# Side-chain changes in a minibinder against a DUF488 domain-containing protein

The target was a DUF488 domain-containing protein from Ktedonobacterales.

Target sequence: MSGRVYLLGYAAPGAAGQLEQWMADTSVVLVDIRLAARSRWMREWNKGWLVKRWGDRYVHESRLGNVNYQDRRQPIAICDLPGGLAVVTDLLSQDRSVVLLCACADESLCHRRVVAEALASLET

Starting binder sequence: QRKKKGMTQEEYNKEQLEIMKEAMKENGVSLRVRTSKGAAGSVIEVRQRRDPRRFRRFLRRLRRRRQ

All structures and binding outcomes reported here were computed, and none was measured.

## The binder's loop, strands and helices

Arg50Ala seemed to enhance predicted affinity, and this candidate became the current lead. Neither side chain at this binder loop position held a steady contact with the target, so direct contacts did not explain the gain. Elsewhere, binder Met20, Leu31 and Phe55 gained packing against target Leu85, Leu122 and Asp90, respectively.

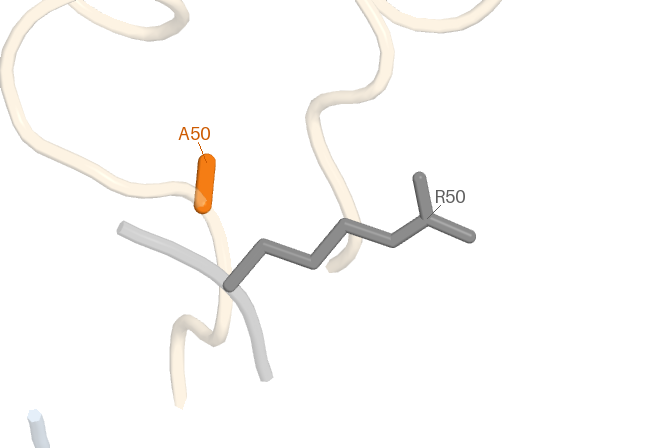
Arg50Ala, with the old binder laid onto the new pose, the old side chain gray and the new one orange; target residues, blue in close-ups, are too distant to appear here. Each close-up shows one of several predicted models, with close polar atoms joined by dashes; the text follows the consensus of the predictions, so the two can differ.

The Leu31Met+Arg66Leu variant looked like a better binder than the current lead in the predictions and replaced it. Binder Met31 kept the packing on target Leu122 and also reached Thr89, although the backbone hydrogen bonds to target Thr124 were lost. On the binder's second helix, position 66 exchanged a salt bridge with target Asp80 for packing on Pro82. Added nonpolar contact at either site may have helped.

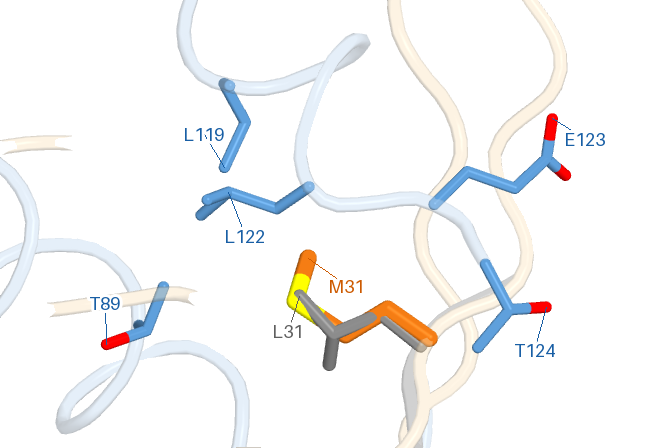
Leu31Met beside target Thr89, Leu119, Leu122 and Thr124.

With Asn13Leu+Phe55Ala in place, the binder was predicted to bind more loosely, and the pair was discarded. Binder Leu13 lay against target Leu81 as the asparagine had. Phe55, on the binder's second helix, had covered target Thr89, Asp90 and Ser93, whereas alanine made no lasting contact. Loss of the broad ring was a plausible cause, though it was not tested alone.

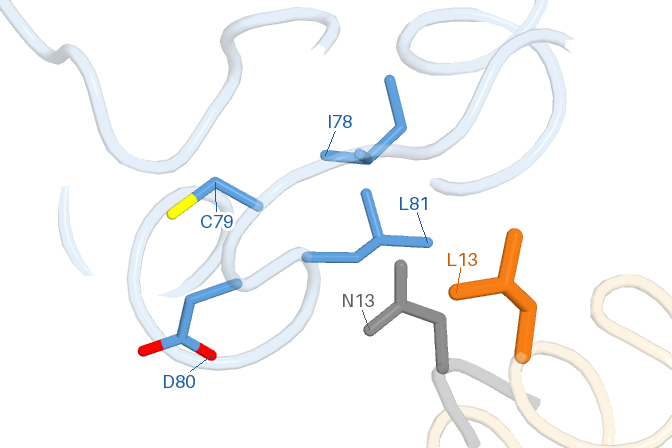
Asn13Leu beside target Ile78, Cys79, Asp80 and Leu81.

The binder with Gln16Leu+Ser42Tyr+Val46Gln was expected to bind far less avidly than the current lead and was dropped. It could not be placed reliably on the target, so its contacts were unknown. In the lead, binder Gln16 had rested on target Pro82. On the binder's second strand, Ser42 had hydrogen-bonded to target Glu107, while Val46 paired with the target backbone at Gly3 and packed on Leu92. A bulky ring at 42 or a polar amide at 46 may have disrupted that strand's fit.

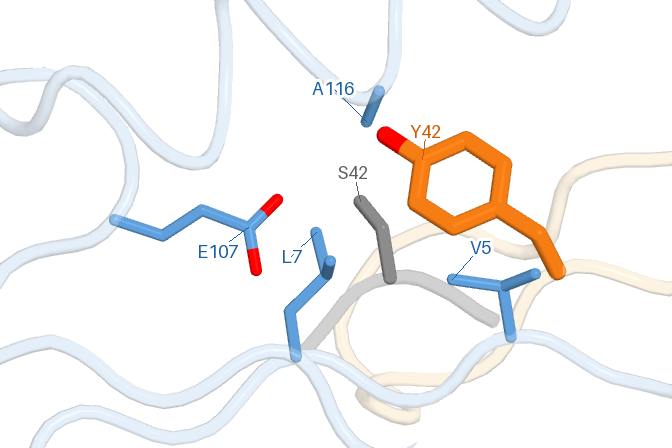
Ser42Tyr, laid onto the earlier design's pose, with target Val5, Leu7, Glu107 and Ala116.

## The target's N-terminal strand and the helix around Pro82

Glu45Asp+Gln48Ile+Leu62Phe gave what was likely a better binder, as modelled, and became the current lead. The shorter binder Asp45 kept its packing on target Arg4 and added a salt bridge to it. Binder Ile48 retained backbone pairing with target Met1 and contact with Ser93, but traded a hydrogen bond to Thr89 for packing on the nonpolar Met1 and Leu92. Binder Phe62 rested on target Pro82, which leucine had only grazed. Any of the three could have contributed.

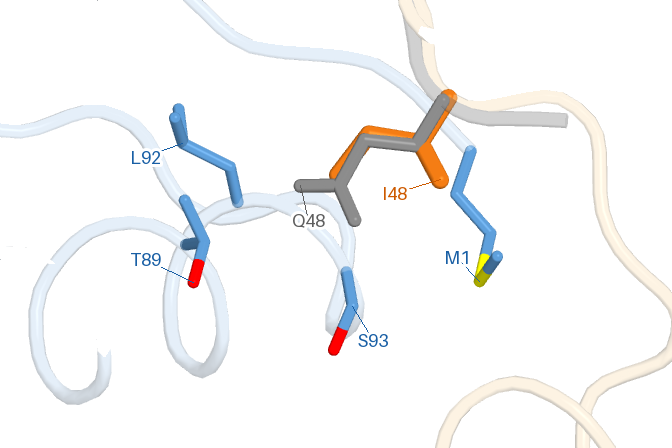
Gln48Ile among target Met1, Thr89, Leu92 and Ser93.

Met31Leu+Asp45Phe+Ile48Leu appeared to diminish computed affinity and was not kept. Binder Phe45 still lay against target Arg4 but had no charge to pair with it. Binder Leu31 lost the backbone bonds to target Thr124, and binder Leu48 lost both pairing and packing with target Met1. This candidate alone could not show which loss mattered.

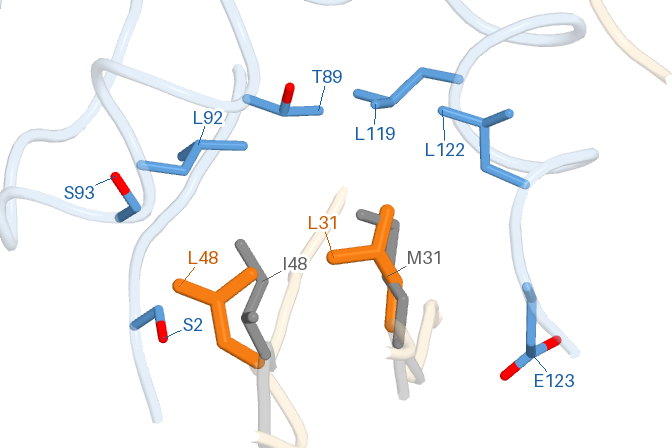
Ile48Leu and Met31Leu with target Thr89, Leu92, Ser93 and Leu122.

The Asp45Trp+Leu59Lys variant was modelled as a worse binder than the current lead and was set aside. Binder Trp45 touched target Arg4 without the salt bridge. Binder Lys59 formed a new one with target Asp90 but gave up leucine's packing on target Ala86. The new charge pair apparently did not offset the losses.

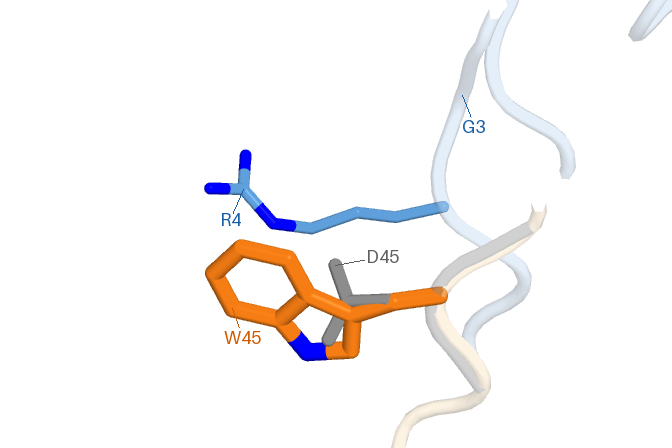
Asp45Trp beside target Gly3 and Arg4.

Once Asn13Ser+Leu17Tyr+Leu66Lys was introduced, predicted binding loosened, and the lead stood. On the binder's first helix, Tyr17 left target Pro82 but reached Leu85 and Leu122 and hydrogen-bonded to the Ala118 backbone. Binder Ser13 kept the hydrogen bonds to the target backbone at Ile78 and Leu81 but lost asparagine's packing, and binder Lys66 lost contact with target Pro82. The tyrosine's wider reach did not translate into a better design in this combination.

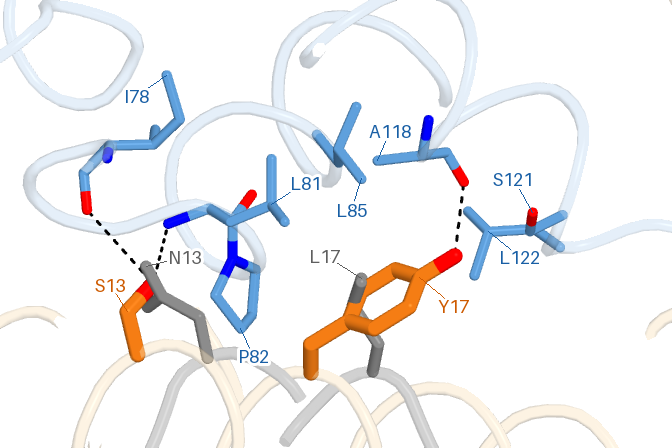
Leu17Tyr and Asn13Ser with target Ile78, Leu81, Pro82, Leu85, Ala118 and Leu122.

The binder with Met31Gln+Asp45Tyr+Phe55Ser was predicted to bind much less avidly than the current lead and was rejected. Binder Gln31 replaced packing on target Leu122 with a hydrogen bond to the Leu119 backbone. Binder Tyr45 lacked the salt bridge to target Arg4, and serine at 55 retained none of phenylalanine's contacts. Losing two nonpolar contact sites and a charge pair together may explain the size of the drop.

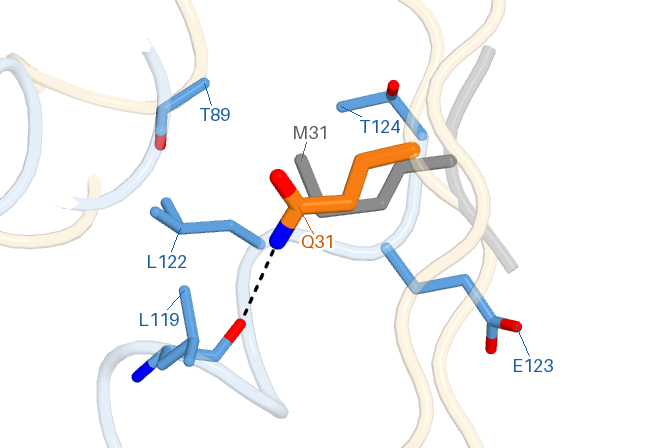
Met31Gln beside target Thr89, Leu119, Leu122 and Thr124.

## The binder's first helix and second strand

Gln16Leu+Arg56Ile left the binder likely on par with the current lead in predicted binding and was not carried forward. Binder Leu16 packed on target Pro82 as glutamine had, and position 56 had no stable target contact with either residue. This tolerance suggested that the large drop with Gln16Leu+Ser42Tyr+Val46Gln had come from one or both strand mutations.

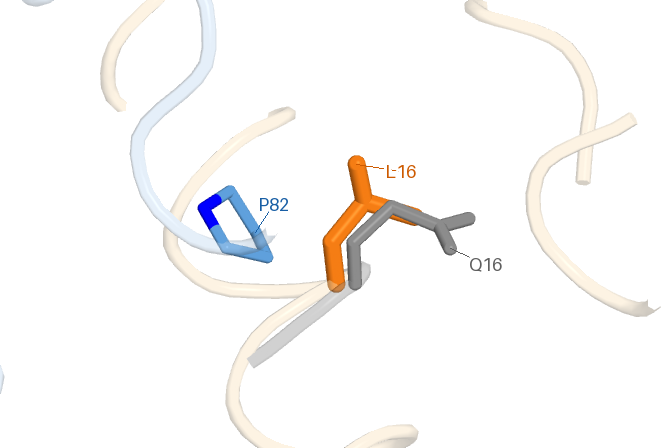
Gln16Leu beside target Pro82.

Gln9Leu+Ala23Met+Phe62Leu seemed to raise predicted affinity, and the candidate became the current lead. Binder Gln9 had hydrogen-bonded to the backbone of target Cys79, whereas leucine settled against target loop residues Val67, Ala77 and Ile78. Binder position 23 stayed out of steady contact, and the restored Leu62 only brushed target Pro82 and Ala86. Leucine's match to the nonpolar loop patch was the most plausible explanation, although it was not isolated.

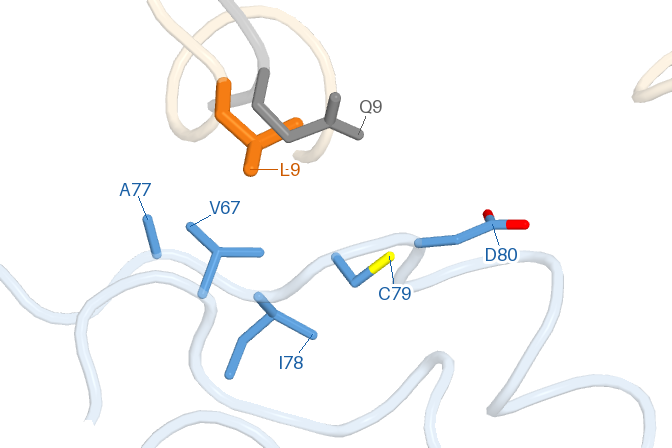
Gln9Leu with target Val67, Ala77, Ile78 and Cys79.

The Ile44Gln variant looked neither better nor worse than the current lead in the predictions, and isoleucine was retained. Binder Gln44 preserved backbone pairing with target Val5 and packing on Ala116. It lost the packing on target Val5 but hydrogen-bonded to the Ala116 backbone, which may have compensated.

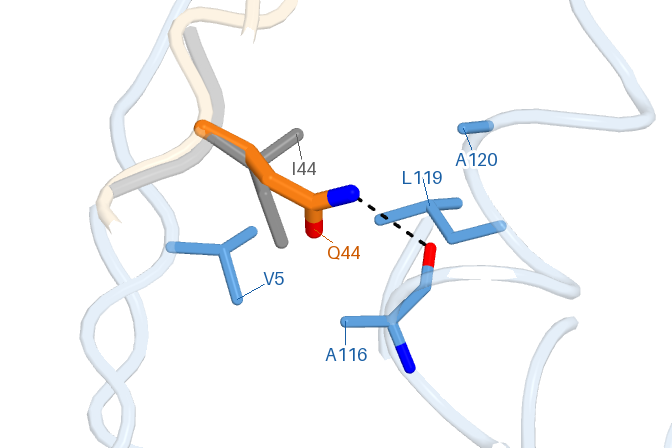
Ile44Gln among target Val5, Ala116, Leu119 and Ala120.

With Lys21Arg+Ile48Met+Arg63Leu in place, the binder was expected to bind about as before, so the lead was unchanged. Binder Met48 reproduced isoleucine's contacts, as might be expected of another nonpolar side chain. Binder Arg21 held on to target Leu122 and Glu123 but not Ser121 or Thr124. Binder Leu63 gave up a salt bridge to target Asp90, suggesting that this charge pair was not essential.

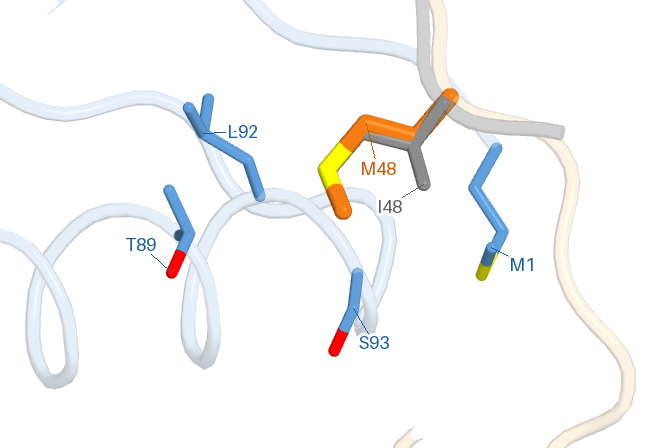
Ile48Met among target Met1, Thr89, Leu92 and Ser93.

## The binder's loops and the target's chain ends

The binder with Ala50Tyr+Leu59Tyr was computed to bind far less avidly than the current lead and was discarded. Binder Ala50 had only skimmed target Met1, while tyrosine packed on target Ser93 and hydrogen-bonded to its backbone. Binder Tyr59 kept leucine's partners, target Ala86 and Asp90. These contacts did not explain the large drop. The rings may have shifted the fit, since binder Ile48 and Met24 lost packing on target Met1 and Leu122, respectively.

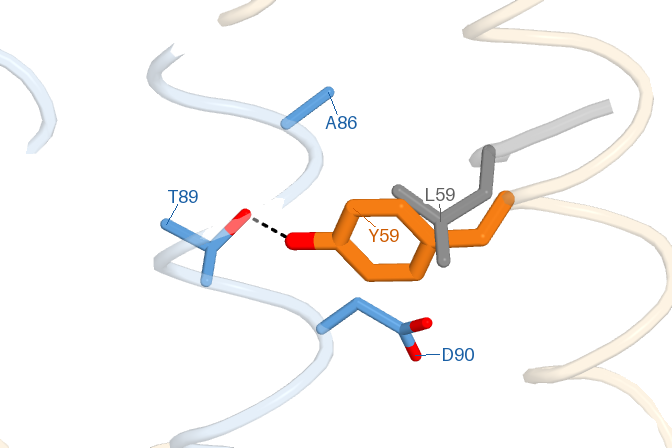
Leu59Tyr beside target Ala86, Thr89 and Asp90.

Met24Leu+Ala39Thr+Arg63Met gave what was likely a poorer binder, as modelled, and was not adopted. Binder position 24 moved from target Leu122 to Thr124, and binder loop residue Thr39 gained a hydrogen bond to target Gln18. Binder Met63 exchanged the salt bridge with target Asp90 for packing on Ala86. Because the candidate with Arg63Leu had tolerated losing that bridge, its loss alone was an unconvincing explanation.

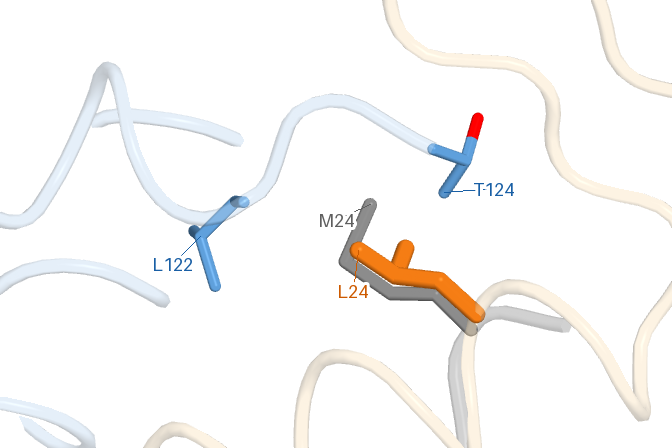
Met24Leu beside target Leu122 and Thr124.

Leu9Phe+Asn13Glu+Ala50Leu appeared to lower predicted affinity, and the lead was kept. Binder Phe9 contacted only Ala77 of the target's loop patch, suggesting that the ring fitted less well than leucine. Binder Glu13 added packing on target Ile78 but lost the hydrogen bond to the Leu81 backbone. Binder Leu50 packed on target Met1 while binder Ile48 ceased to, so the two may have competed.

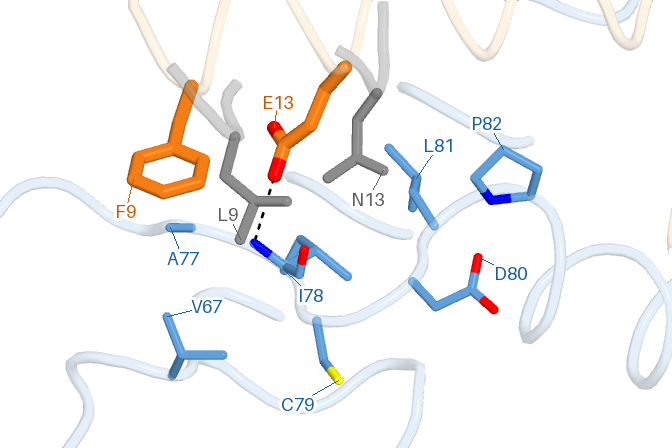
Asn13Glu and Leu9Phe with target Val67, Ala77, Ile78 and Leu81.

The Leu9Gln+Met31Leu+Ala50Arg variant looked like a worse binder than the current lead in the predictions and was dropped. Binder Gln9 hydrogen-bonded to the target backbone at Ile78 and Cys79 but no longer packed on Val67 or Ile78. Binder Leu31 lost contact with target Thr89, and binder Arg50 scarcely reached target Met1. Positions 9 and 50 had reverted to their starting residues, so the decline was consistent with the earlier gains.

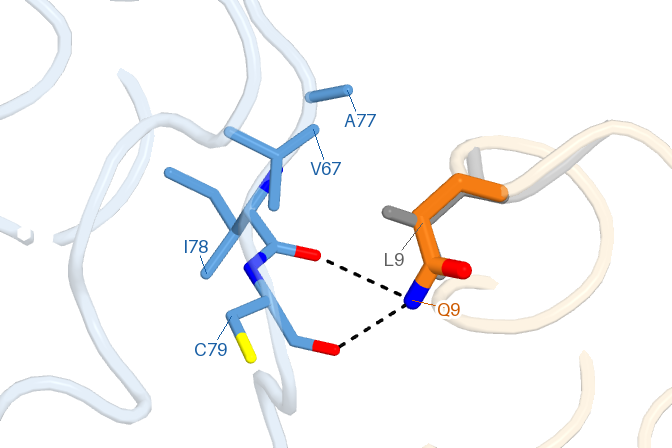
Leu9Gln with target Val67, Ala77, Ile78 and Cys79.

Once Met31Leu+Ile48Leu was introduced, the binder was predicted to bind about as before, and the lead stayed. Both leucines kept their backbone pairing with the target. Binder Leu31 lost packing on target Thr89 and Leu122, while binder Leu48 exchanged packing on target Met1 and Leu92 for Thr89. The same pair had fared worse alongside Asp45Phe, which pointed to that mutation as the likely liability, although the lead had changed in between.

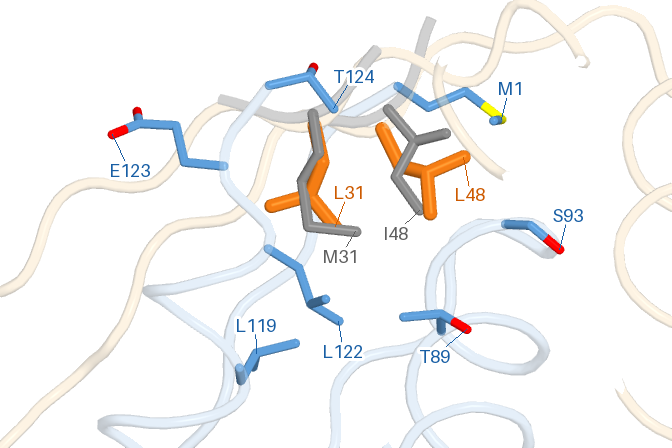
Met31Leu and Ile48Leu with target Met1, Thr89, Ser93, Leu122 and Thr124.

## The whole interface

The best design was the lead established by Gln9Leu+Ala23Met+Phe62Leu. It differed from the start by Gln9Leu+Ala23Met+Leu31Met+Glu45Asp+Gln48Ile+Arg50Ala+Arg66Leu and was predicted to bind far better, with a confidently modelled interface.

Final binder sequence: QRKKKGMTLEEYNKEQLEIMKEMMKENGVSMRVRTSKGAAGSVIDVRIRADPRRFRRFLRRLRRRLQ

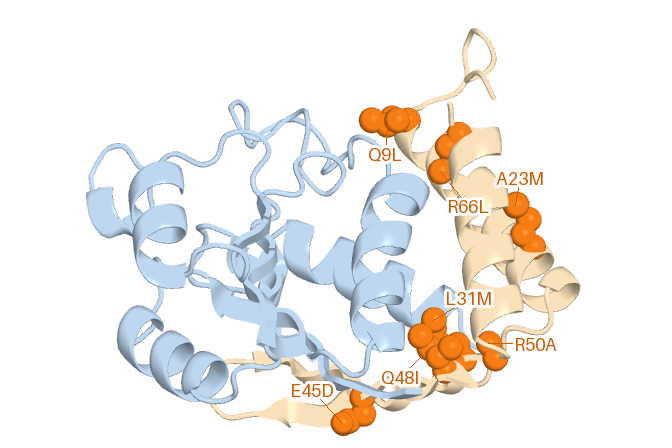
The final complex, with the target pale blue, the binder pale orange and side chains that differ from the start as orange spheres.

The predictions favored a binder whose backbone at positions 44, 46 and 48 paired with target Val5, Gly3 and Met1. Along that strand they favored aspartate at 45, opposite target Arg4, and a nonpolar residue at 48, where isoleucine, methionine and leucine all appeared workable. Position 44 accepted isoleucine or glutamine. Binder Ser42 and Val46 seemed safest left alone, though they were only changed together.

Around the strand, the favored binder had Leu9 on the target's Val67, Ala77 and Ile78 patch, and asparagine at 13 bonded to the adjacent target backbone. Methionine at 31 paired with target Thr124, with leucine tolerated there. Binder Phe55, Leu59 and Leu66 lined the target helix from Pro82 to Ser93, and loop position 50 did best as a small alanine, the only improvement shown by a single mutation.

The changes to avoid, all inferred from combined mutations, were aromatic residues at binder position 45, small residues at 55, bulky residues at 50, and replacement of Leu9, Asn13 or Leu59. An extra hydrogen bond or salt bridge did not reliably improve predicted binding when it came at the cost of nonpolar packing.